Mutational analysis of a nanobody against a protein adenylyltransferase

The nanobody covered a surface of the target, a protein adenylyltransferase, made up of a helix bearing hydrophobic and charged side chains, a neighbouring strand, and parts of nearby loops and helices. All structures and binding effects described here were computed, and none was measured.

Target sequence: MNALIRSRKKQIEAFCKEWNIRELQVFGSVTTNNFGPQSDIDIVVDFPKGSRHTLIQLARMEEDLERIFGRRVDLLTRQAVEQSRNYIRKKSILASLEKVYGA

Starting nanobody sequence: EVQLLESGGGEVQPGGSLRLSCAASGFTVSDYLMSWYRQAPGKQREWVSTIDTGGNTEYAESVKGRFTISRDNAKNTLYLQMSSLRAEDTAVYYCAKIDQLSFFTFNFRRSWGQGTLVTVKP

Folding the sequences together gives this model.
């Protein structure tokens, strides 16, 4: 697990509790040796079944995560990844997920 | 060219009211998420309220029931009606245009106005 992710563990836990996130995972360069100072953080969040979130709430979540990490984030929901018709990207994301928070 | 110009700030007594305005140019306010933020001295900028393209509104808990966000599409202007003002509402208030940058991710870019100062006197 990348040192940036480990050093933010308490803030990530507080974020997930505030937003009732079931699971938070990272993927992409943050899980590899190619992660650098200018790299974005790629994040997949999963919510309890029946959860509904407005675009306003998603924009607030993205803003909170950018404060936590001090850089841009790409925020995806697990549902959006699962429903993606870009099967090559979907398979790549699902194969590279690294759990940060959740059961 | 996106421009946001806030106005309507000033000094007010506790319990008083103010209406802030944000005149927009270079885009249509009803096509975007439009927000108010505020920054008190020595603090980080904090979210206050957002109105979405469908007219749905959300508010920070600290302002619910006291502040109302709205827009006037004919004037291309965003408003924040503030009432029951308290000392802790003293801040520079910023208007923001929020762009969603991707259809697959929830990446957002914020364009900011210059701010308008609200001072609630003790």
């Amino acid at each position: 697990m990348n040192a940036l992710i480990r050093s933010r563990k308490k803030q990530i836990e507080a974020f997930c509790k505030e937003w009732n996130i079931r699971e938070l995972q990272v993927f992409g360069s943050v899980t590899t040796n190619n992660f650098g100072p200018q790299s974005d953080i790629d994040i997949v969040v999963d919510f309890p079944k029946g959860s509904r979130h407005t675009l306003i709430q998603l924009a607030r979540m993205e803003e909170d995560l950018e404060r936590i990490f001090g850089r841009r984030v790409d925020l995806l929901t697990r549902q959006a990844v699962e429903q993606s018709r870009n099967y090559i990207r979907k398979k790549s994301i699902l194969a590279s997920l690294e759990k940060v928070y959740g059961a | 060219e996106v421009q946001l110009l806030e106005s309507g700030g000033g000094e007010v007594q506790p319990g008083g009211s103010l209406r802030l305005s944000c005149a927009a140019s270079g885009f249509t306010v009803s096509d975007y998420l439009m927000s108010w933020y505020r920054q008190a001295p020595g603090k980080q900028r904090e979210w206050v309220s957002t109105i979405d393209t469908g007219g749905n509104t959300e508010y920070a808990e600290s302002v619910k029931g006291r502040f109302t966000i709205s827009r006037d599409n004919a004037k291309n202007t965003l408003y924040l009606q503030m009432s029951s003002l308290r000392a802790e509402d003293t801040a520079v208030y910023y208007c923001a245009k929020i762009d969603q940058l991707s259809f697959f991710t929830f990446n957002f870019r914020r364009s900011w106005g210059q701010g308008t100062l609200v001072t609630v006197k003790p």

Residues were numbered sequentially along each chain, without an antibody numbering scheme. Each variant added one mutation to the running best, initially the starting nanobody, and only improvements were carried forward.

1. The mutation p.Asp52Ile replaced a CDR2 aspartate that lay against target Ile56. Introduced into this binder, it was a large setback for predicted binding. No reliable complex could be modelled, leaving the cause uncertain, although a branched, nonpolar side chain may have disturbed the loop.

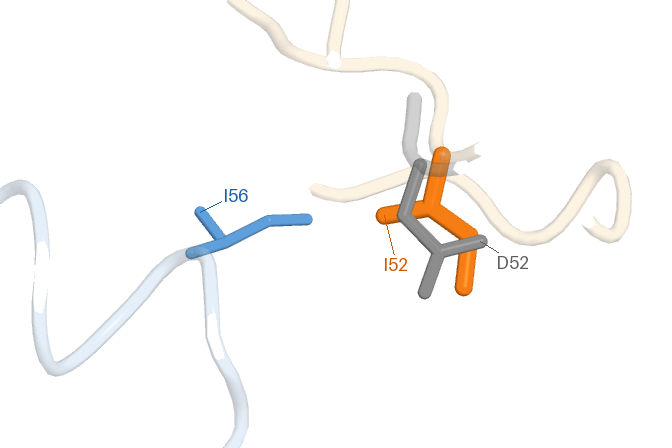
The site of p.Asp52Ile, with the old side chain in gray, the new one in orange and target Ile56 in blue. Here and below, any dashes link polar atoms that lie close in one sampled model; the discussion ignores those that don't recur across predictions.

2. In CDR3, p.Asn107Arg replaced an asparagine hydrogen-bonded to target Asp74. The mutation probably improved binding, according to the prediction, and entered the running best. Arginine formed salt bridges with target Asp40 and Asp74 and rested against target Arg72. Pairing with the carboxylates apparently outweighed repulsion between the arginines.

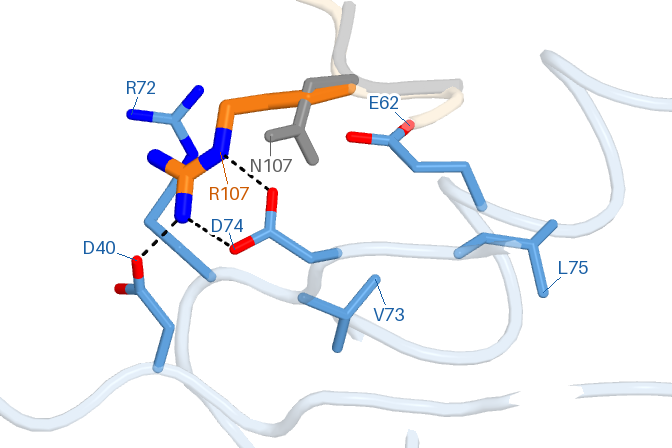
The mutation p.Asn107Arg among target Asp40, Arg72 and Asp74.

3. The mutation p.Phe106Pro removed a CDR3 ring that contacted target Leu55, Leu58 and Leu75, at a position sharing a backbone hydrogen bond with Leu75. The predicted outcome for engagement of the target was a loss. Proline touched target Leu75 and Leu76, but the hydrogen bond disappeared. Its lack of an amide hydrogen and its shorter reach probably both contributed.

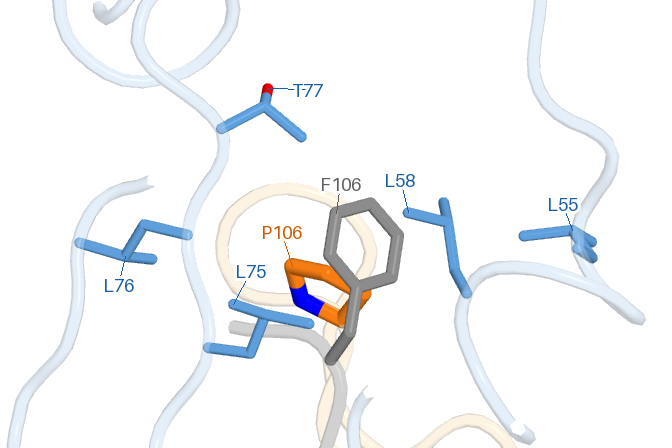
The mutation p.Phe106Pro with target Leu55, Leu58, Leu75 and Leu76.

4. The mutation p.Phe108Ile altered a CDR3 residue that packed against target Leu55, Ala59 and Glu62 and hydrogen-bonded through its backbone to Glu62 and Arg72. With it, the modelled binder appeared to bind far less tightly. No dependable placement on the target emerged, so contacts could not explain the loss.

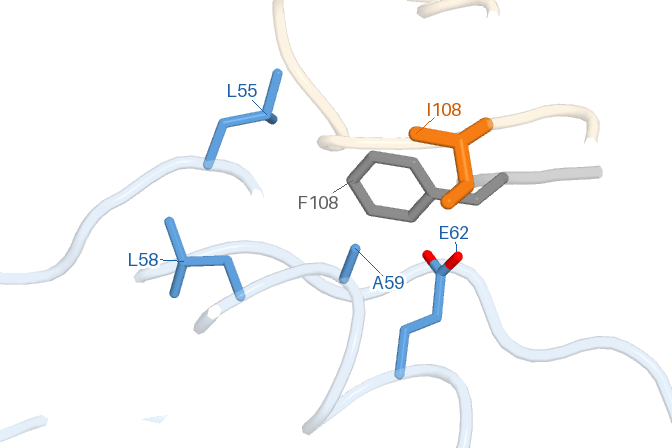
The mutation p.Phe108Ile beside target Leu55, Ala59 and Glu62.

5. The mutation p.Phe106Tyr added a hydroxyl to the ring lying against target Leu55, Leu58 and Leu75. Introduced into this binder, it was an improvement for predicted binding and was carried forward. Tyrosine preserved that packing and the backbone hydrogen bond to target Leu75, so the contacts did not reveal why it helped.

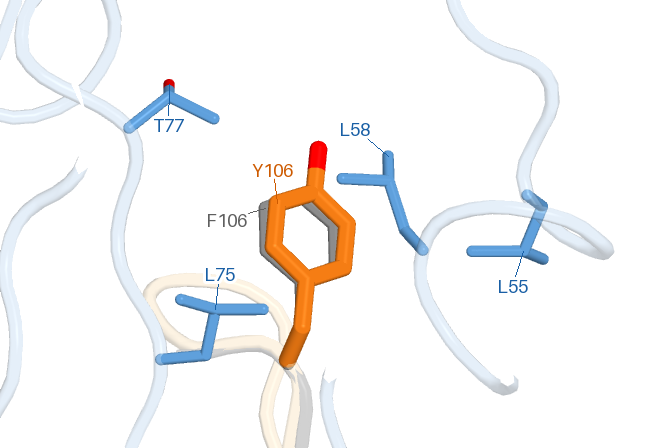
The mutation p.Phe106Tyr among target Leu55, Leu58 and Leu75.

6. In CDR3, p.Phe104Gln replaced a ring that contacted target Leu76, Val81, Arg89 and Ile93. As computed, it probably made little difference to binding. Glutamine only grazed target Leu76 and Arg89, suggesting that the ring's packing, although broad, had contributed little.

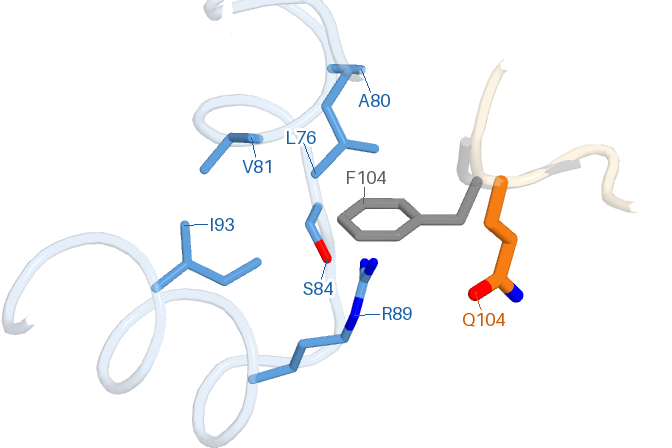
The mutation p.Phe104Gln with target Leu76, Val81, Arg89 and Ile93.

7. The mutation p.Gln100Arg lengthened a CDR3 side chain that scarcely reached target Leu55. The predicted outcome for target engagement was an improvement, and the variant became the running best. Arginine packed against that leucine without forming a salt bridge to the target, so the gain may have come from its long aliphatic stem.

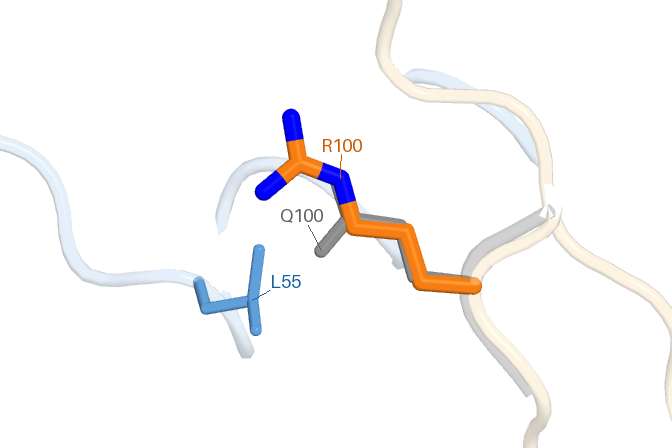
The mutation p.Gln100Arg beside target Leu55.

8. The mutation p.Arg107Glu reversed the charge that paired with target Asp40 and Asp74. With it, the modelled binder appeared to bind less tightly. Glutamate formed a salt bridge with target Arg72 but sat near both aspartates, and binder Thr105 and Phe108 lost hydrogen bonds to the target. The acidic neighbours seemed to set this site's charge preference.

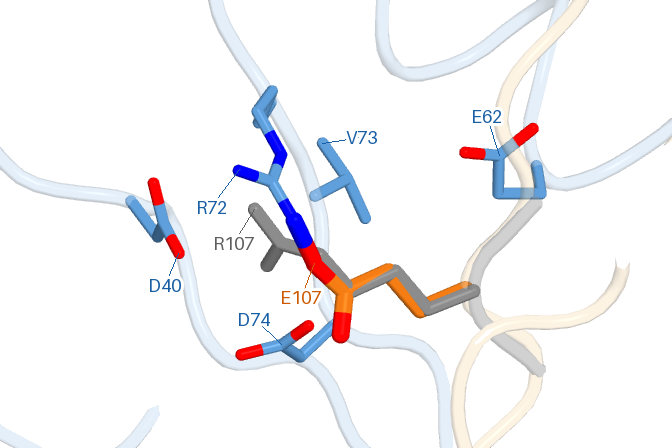
The mutation p.Arg107Glu among target Asp40, Arg72 and Asp74.

9. The mutation p.Arg110Val replaced a CDR3 arginine that formed salt bridges with target Glu62 and Glu63 and hydrogen-bonded to the backbone of target Ala59. In this binder, it was a large setback for predicted binding. Valine merely brushed Glu63, and binder Tyr37 and Phe108 lost their hydrogen bonds to the target. The long, charged side chain had probably supported a wider polar network.

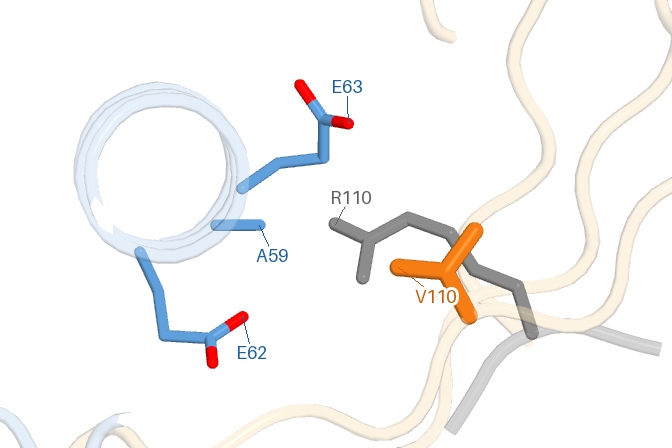
The mutation p.Arg110Val with target Ala59, Glu62 and Glu63.

10. In CDR2, p.Asn56Tyr enlarged a residue in marginal contact with target Ile56. By prediction, it probably left binding about the same. Tyrosine lay against target Thr54 and Ile56, but the added contact apparently brought no net benefit.

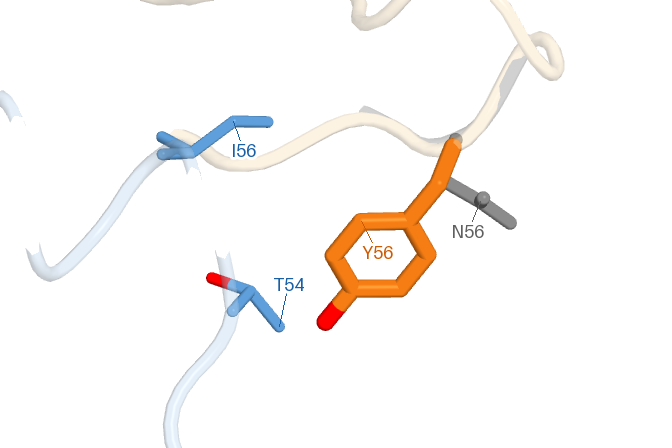
The mutation p.Asn56Tyr beside target Thr54 and Ile56.

11. The mutation p.Asn56Gly removed the side chain of the same asparagine, which grazed target Ile56. The computed outcome for target engagement was essentially no change. Glycine also made only faint contact there. Tolerance of both tyrosine and glycine suggested that this position contributed little.

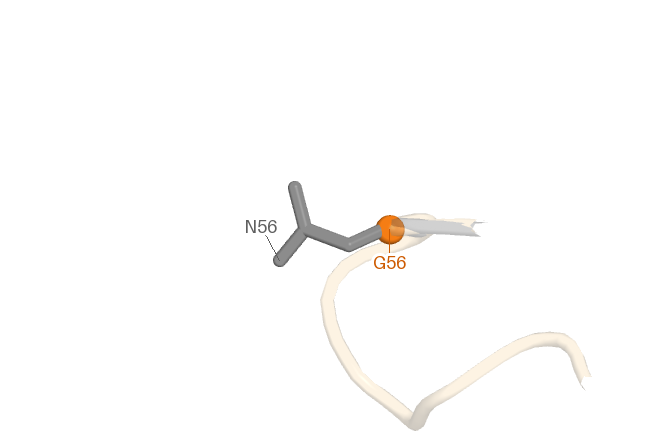
The site of p.Asn56Gly, with no target residue near enough to be drawn.

12. The mutation p.Phe108Tyr added a hydroxyl to the ring contacting target Leu55, Ala59 and Glu62. With it, the modelled binder appeared to bind less tightly. Tyrosine kept the backbone hydrogen bonds but lost its packing against target Leu55, as did binder Leu33 and Tyr106. Accommodating the hydroxyl may have loosened this hydrophobic cluster.

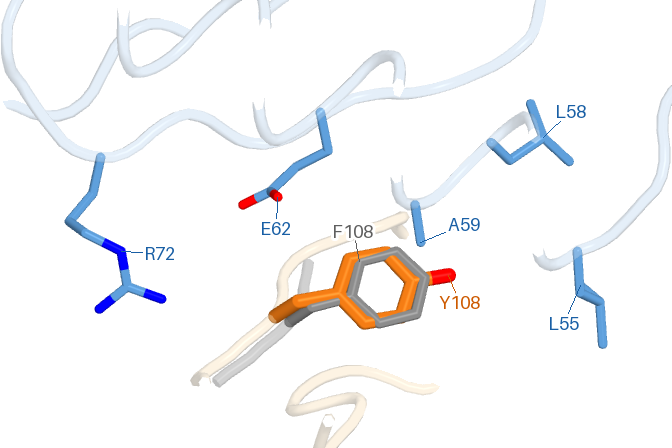
The mutation p.Phe108Tyr with target Leu55, Ala59, Glu62 and Arg72.

13. The mutation p.Tyr106Leu replaced the ring touching target Leu55, Leu58 and Leu75 with an aliphatic group. Introduced into this binder, it was a setback for predicted binding. Leucine retained the backbone hydrogen bond but no longer reached target Leu55, and binder Thr105 lost its contacts with target Asp74. An aromatic ring probably spanned the site better.

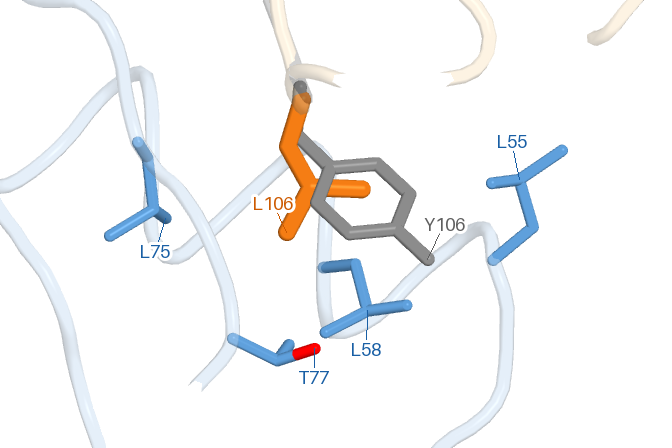
The mutation p.Tyr106Leu among target Leu55, Leu58 and Leu75.

14. The mutation p.Arg107Leu removed the charge paired with target Asp40 and Asp74. As modelled, it probably impaired binding. Leucine only skimmed target Glu62, Arg72, Val73 and Asp74, and binder Phe108 lost its backbone hydrogen bonds to the target. Nonpolar bulk seemed a poor substitute for salt bridges in these charged surroundings.

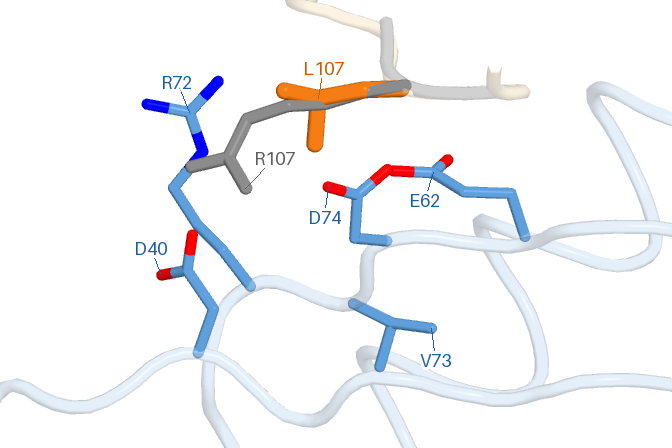
The mutation p.Arg107Leu with target Asp40, Glu62, Arg72 and Asp74.

15. In CDR2, p.Glu58Trp replaced a glutamate that hydrogen-bonded to target Thr54 and rested on target Ile56. The predicted outcome for target engagement was a loss. Tryptophan touched both residues without the hydrogen bond, and binder Asp52 lost its packing against Ile56. The bulky indole may have crowded its neighbours.

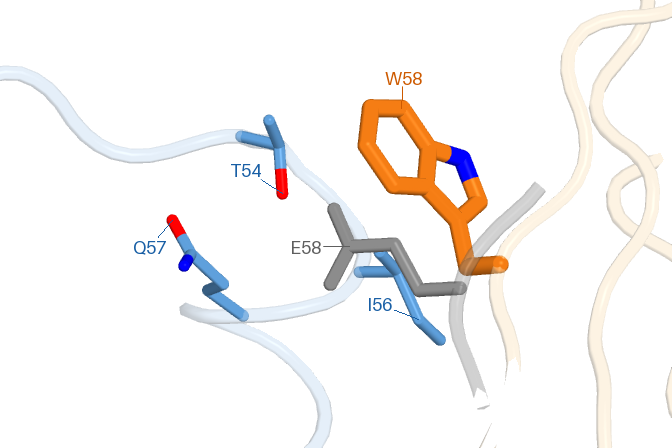
The mutation p.Glu58Trp beside target Thr54, Ile56 and Gln57.

16. The mutation p.Glu58Leu replaced the same glutamate, in contact with target Thr54 and Ile56. With it, the modelled binder appeared to bind about as tightly. Leucine kept the Ile56 packing and gave up the hydrogen bond, which therefore seemed dispensable.

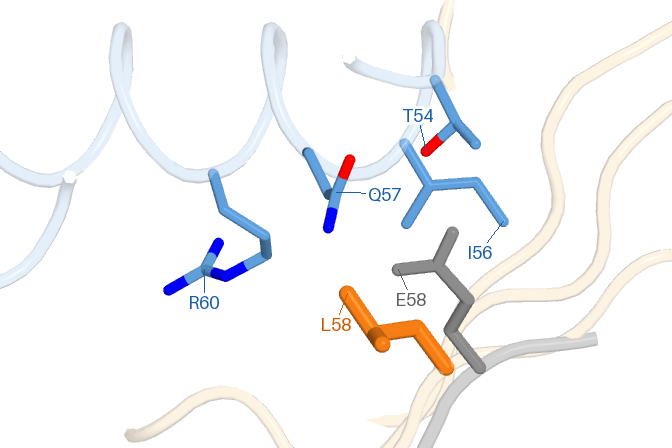
The mutation p.Glu58Leu with target Thr54, Ile56 and Arg60.

17. The mutation p.Phe108Ile was repeated, now alongside binder Arg100 and Tyr106, again replacing the ring against target Leu55, Ala59 and Glu62. In this binder, it was a large setback for predicted binding. Isoleucine packed only against Ala59, and the position's backbone hydrogen bonds to the target were lost. A shorter, β-branched side chain probably could not fill the flat ring's space.

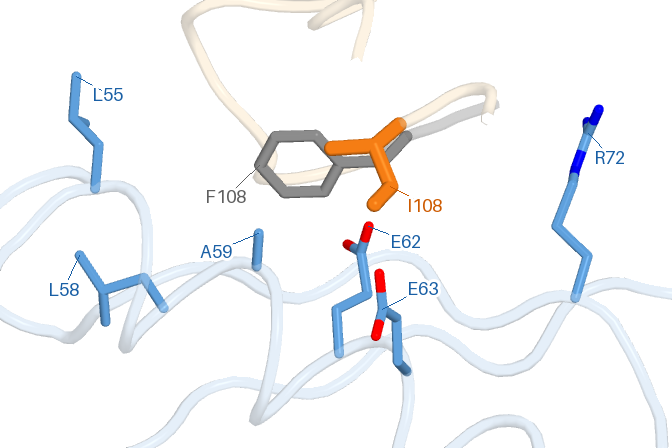
The mutation p.Phe108Ile among target Leu55, Ala59, Glu62 and Arg72.

18. The mutation p.Glu58Ala truncated the side chain contacting target Thr54 and Ile56. According to the prediction, it probably had little effect on binding. Alanine still touched Ile56 but made no hydrogen bond, supporting the inference that tryptophan's drawback had been its bulk.

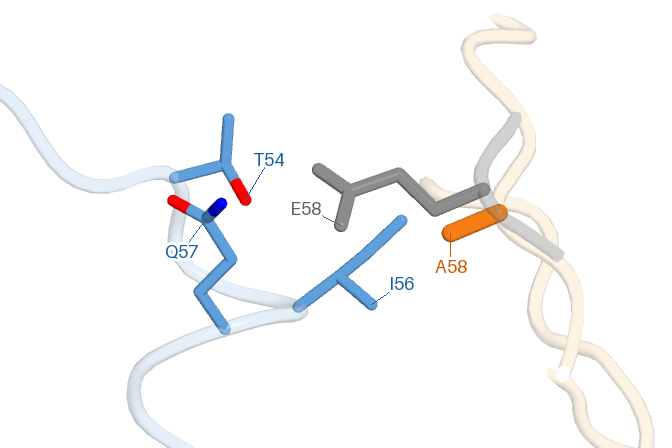
The mutation p.Glu58Ala beside target Thr54, Ile56 and Gln57.

19. The mutation p.Phe104Tyr added a hydroxyl to a ring then lying against target Leu76, Ser84, Arg89 and Ile93. The computed outcome for target engagement was essentially no change. Tyrosine, like glutamine, made only glancing contact with target Leu76 and Arg89, again suggesting that close packing here was optional.

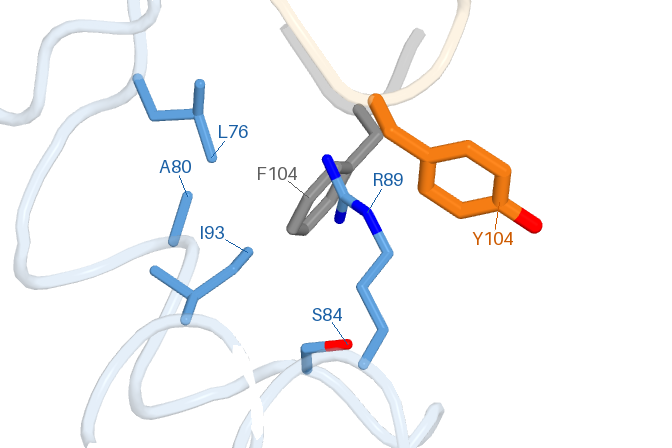
The mutation p.Phe104Tyr with target Leu76, Ser84, Arg89 and Ile93.

The best design overall was variant 7, which combined p.Gln100Arg, p.Phe106Tyr and p.Asn107Arg. It ranked far above the starting nanobody in predicted binding, and its interface was modelled with confidence.

Final nanobody sequence: EVQLLESGGGEVQPGGSLRLSCAASGFTVSDYLMSWYRQAPGKQREWVSTIDTGGNTEYAESVKGRFTISRDNAKNTLYLQMSSLRAEDTAVYYCAKIDRLSFFTYRFRRSWGQGTLVTVKP

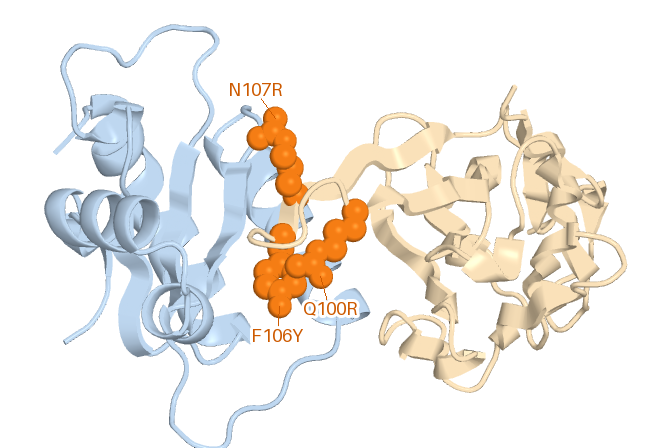
The final complex, with the target in pale blue, the binder in pale orange and the side chains that differ from the start as orange spheres.

Against this target, the predictions favored an interface carried by CDR3, with aromatic rings on the target's leucines and arginines at its acidic groups. Binder position 106 did best with tyrosine and an intact backbone hydrogen bond to target Leu75, whereas position 108 preferred phenylalanine. Both rings, with binder Arg100 and Leu33, gathered around target Leu55. Arginine suited binder position 107, facing target Asp40 and Asp74, and position 110, facing target Glu62 and Glu63.

The predictions disfavored proline or leucine at binder position 106, glutamate or leucine at 107, tyrosine at 108 and tryptophan at 58. The heaviest penalties fell on isoleucine at 52 or 108 and valine at 110. Binder positions 56 and 104 tolerated the replacements tested, and 58 accepted leucine or alanine, but none of these offered a predicted gain.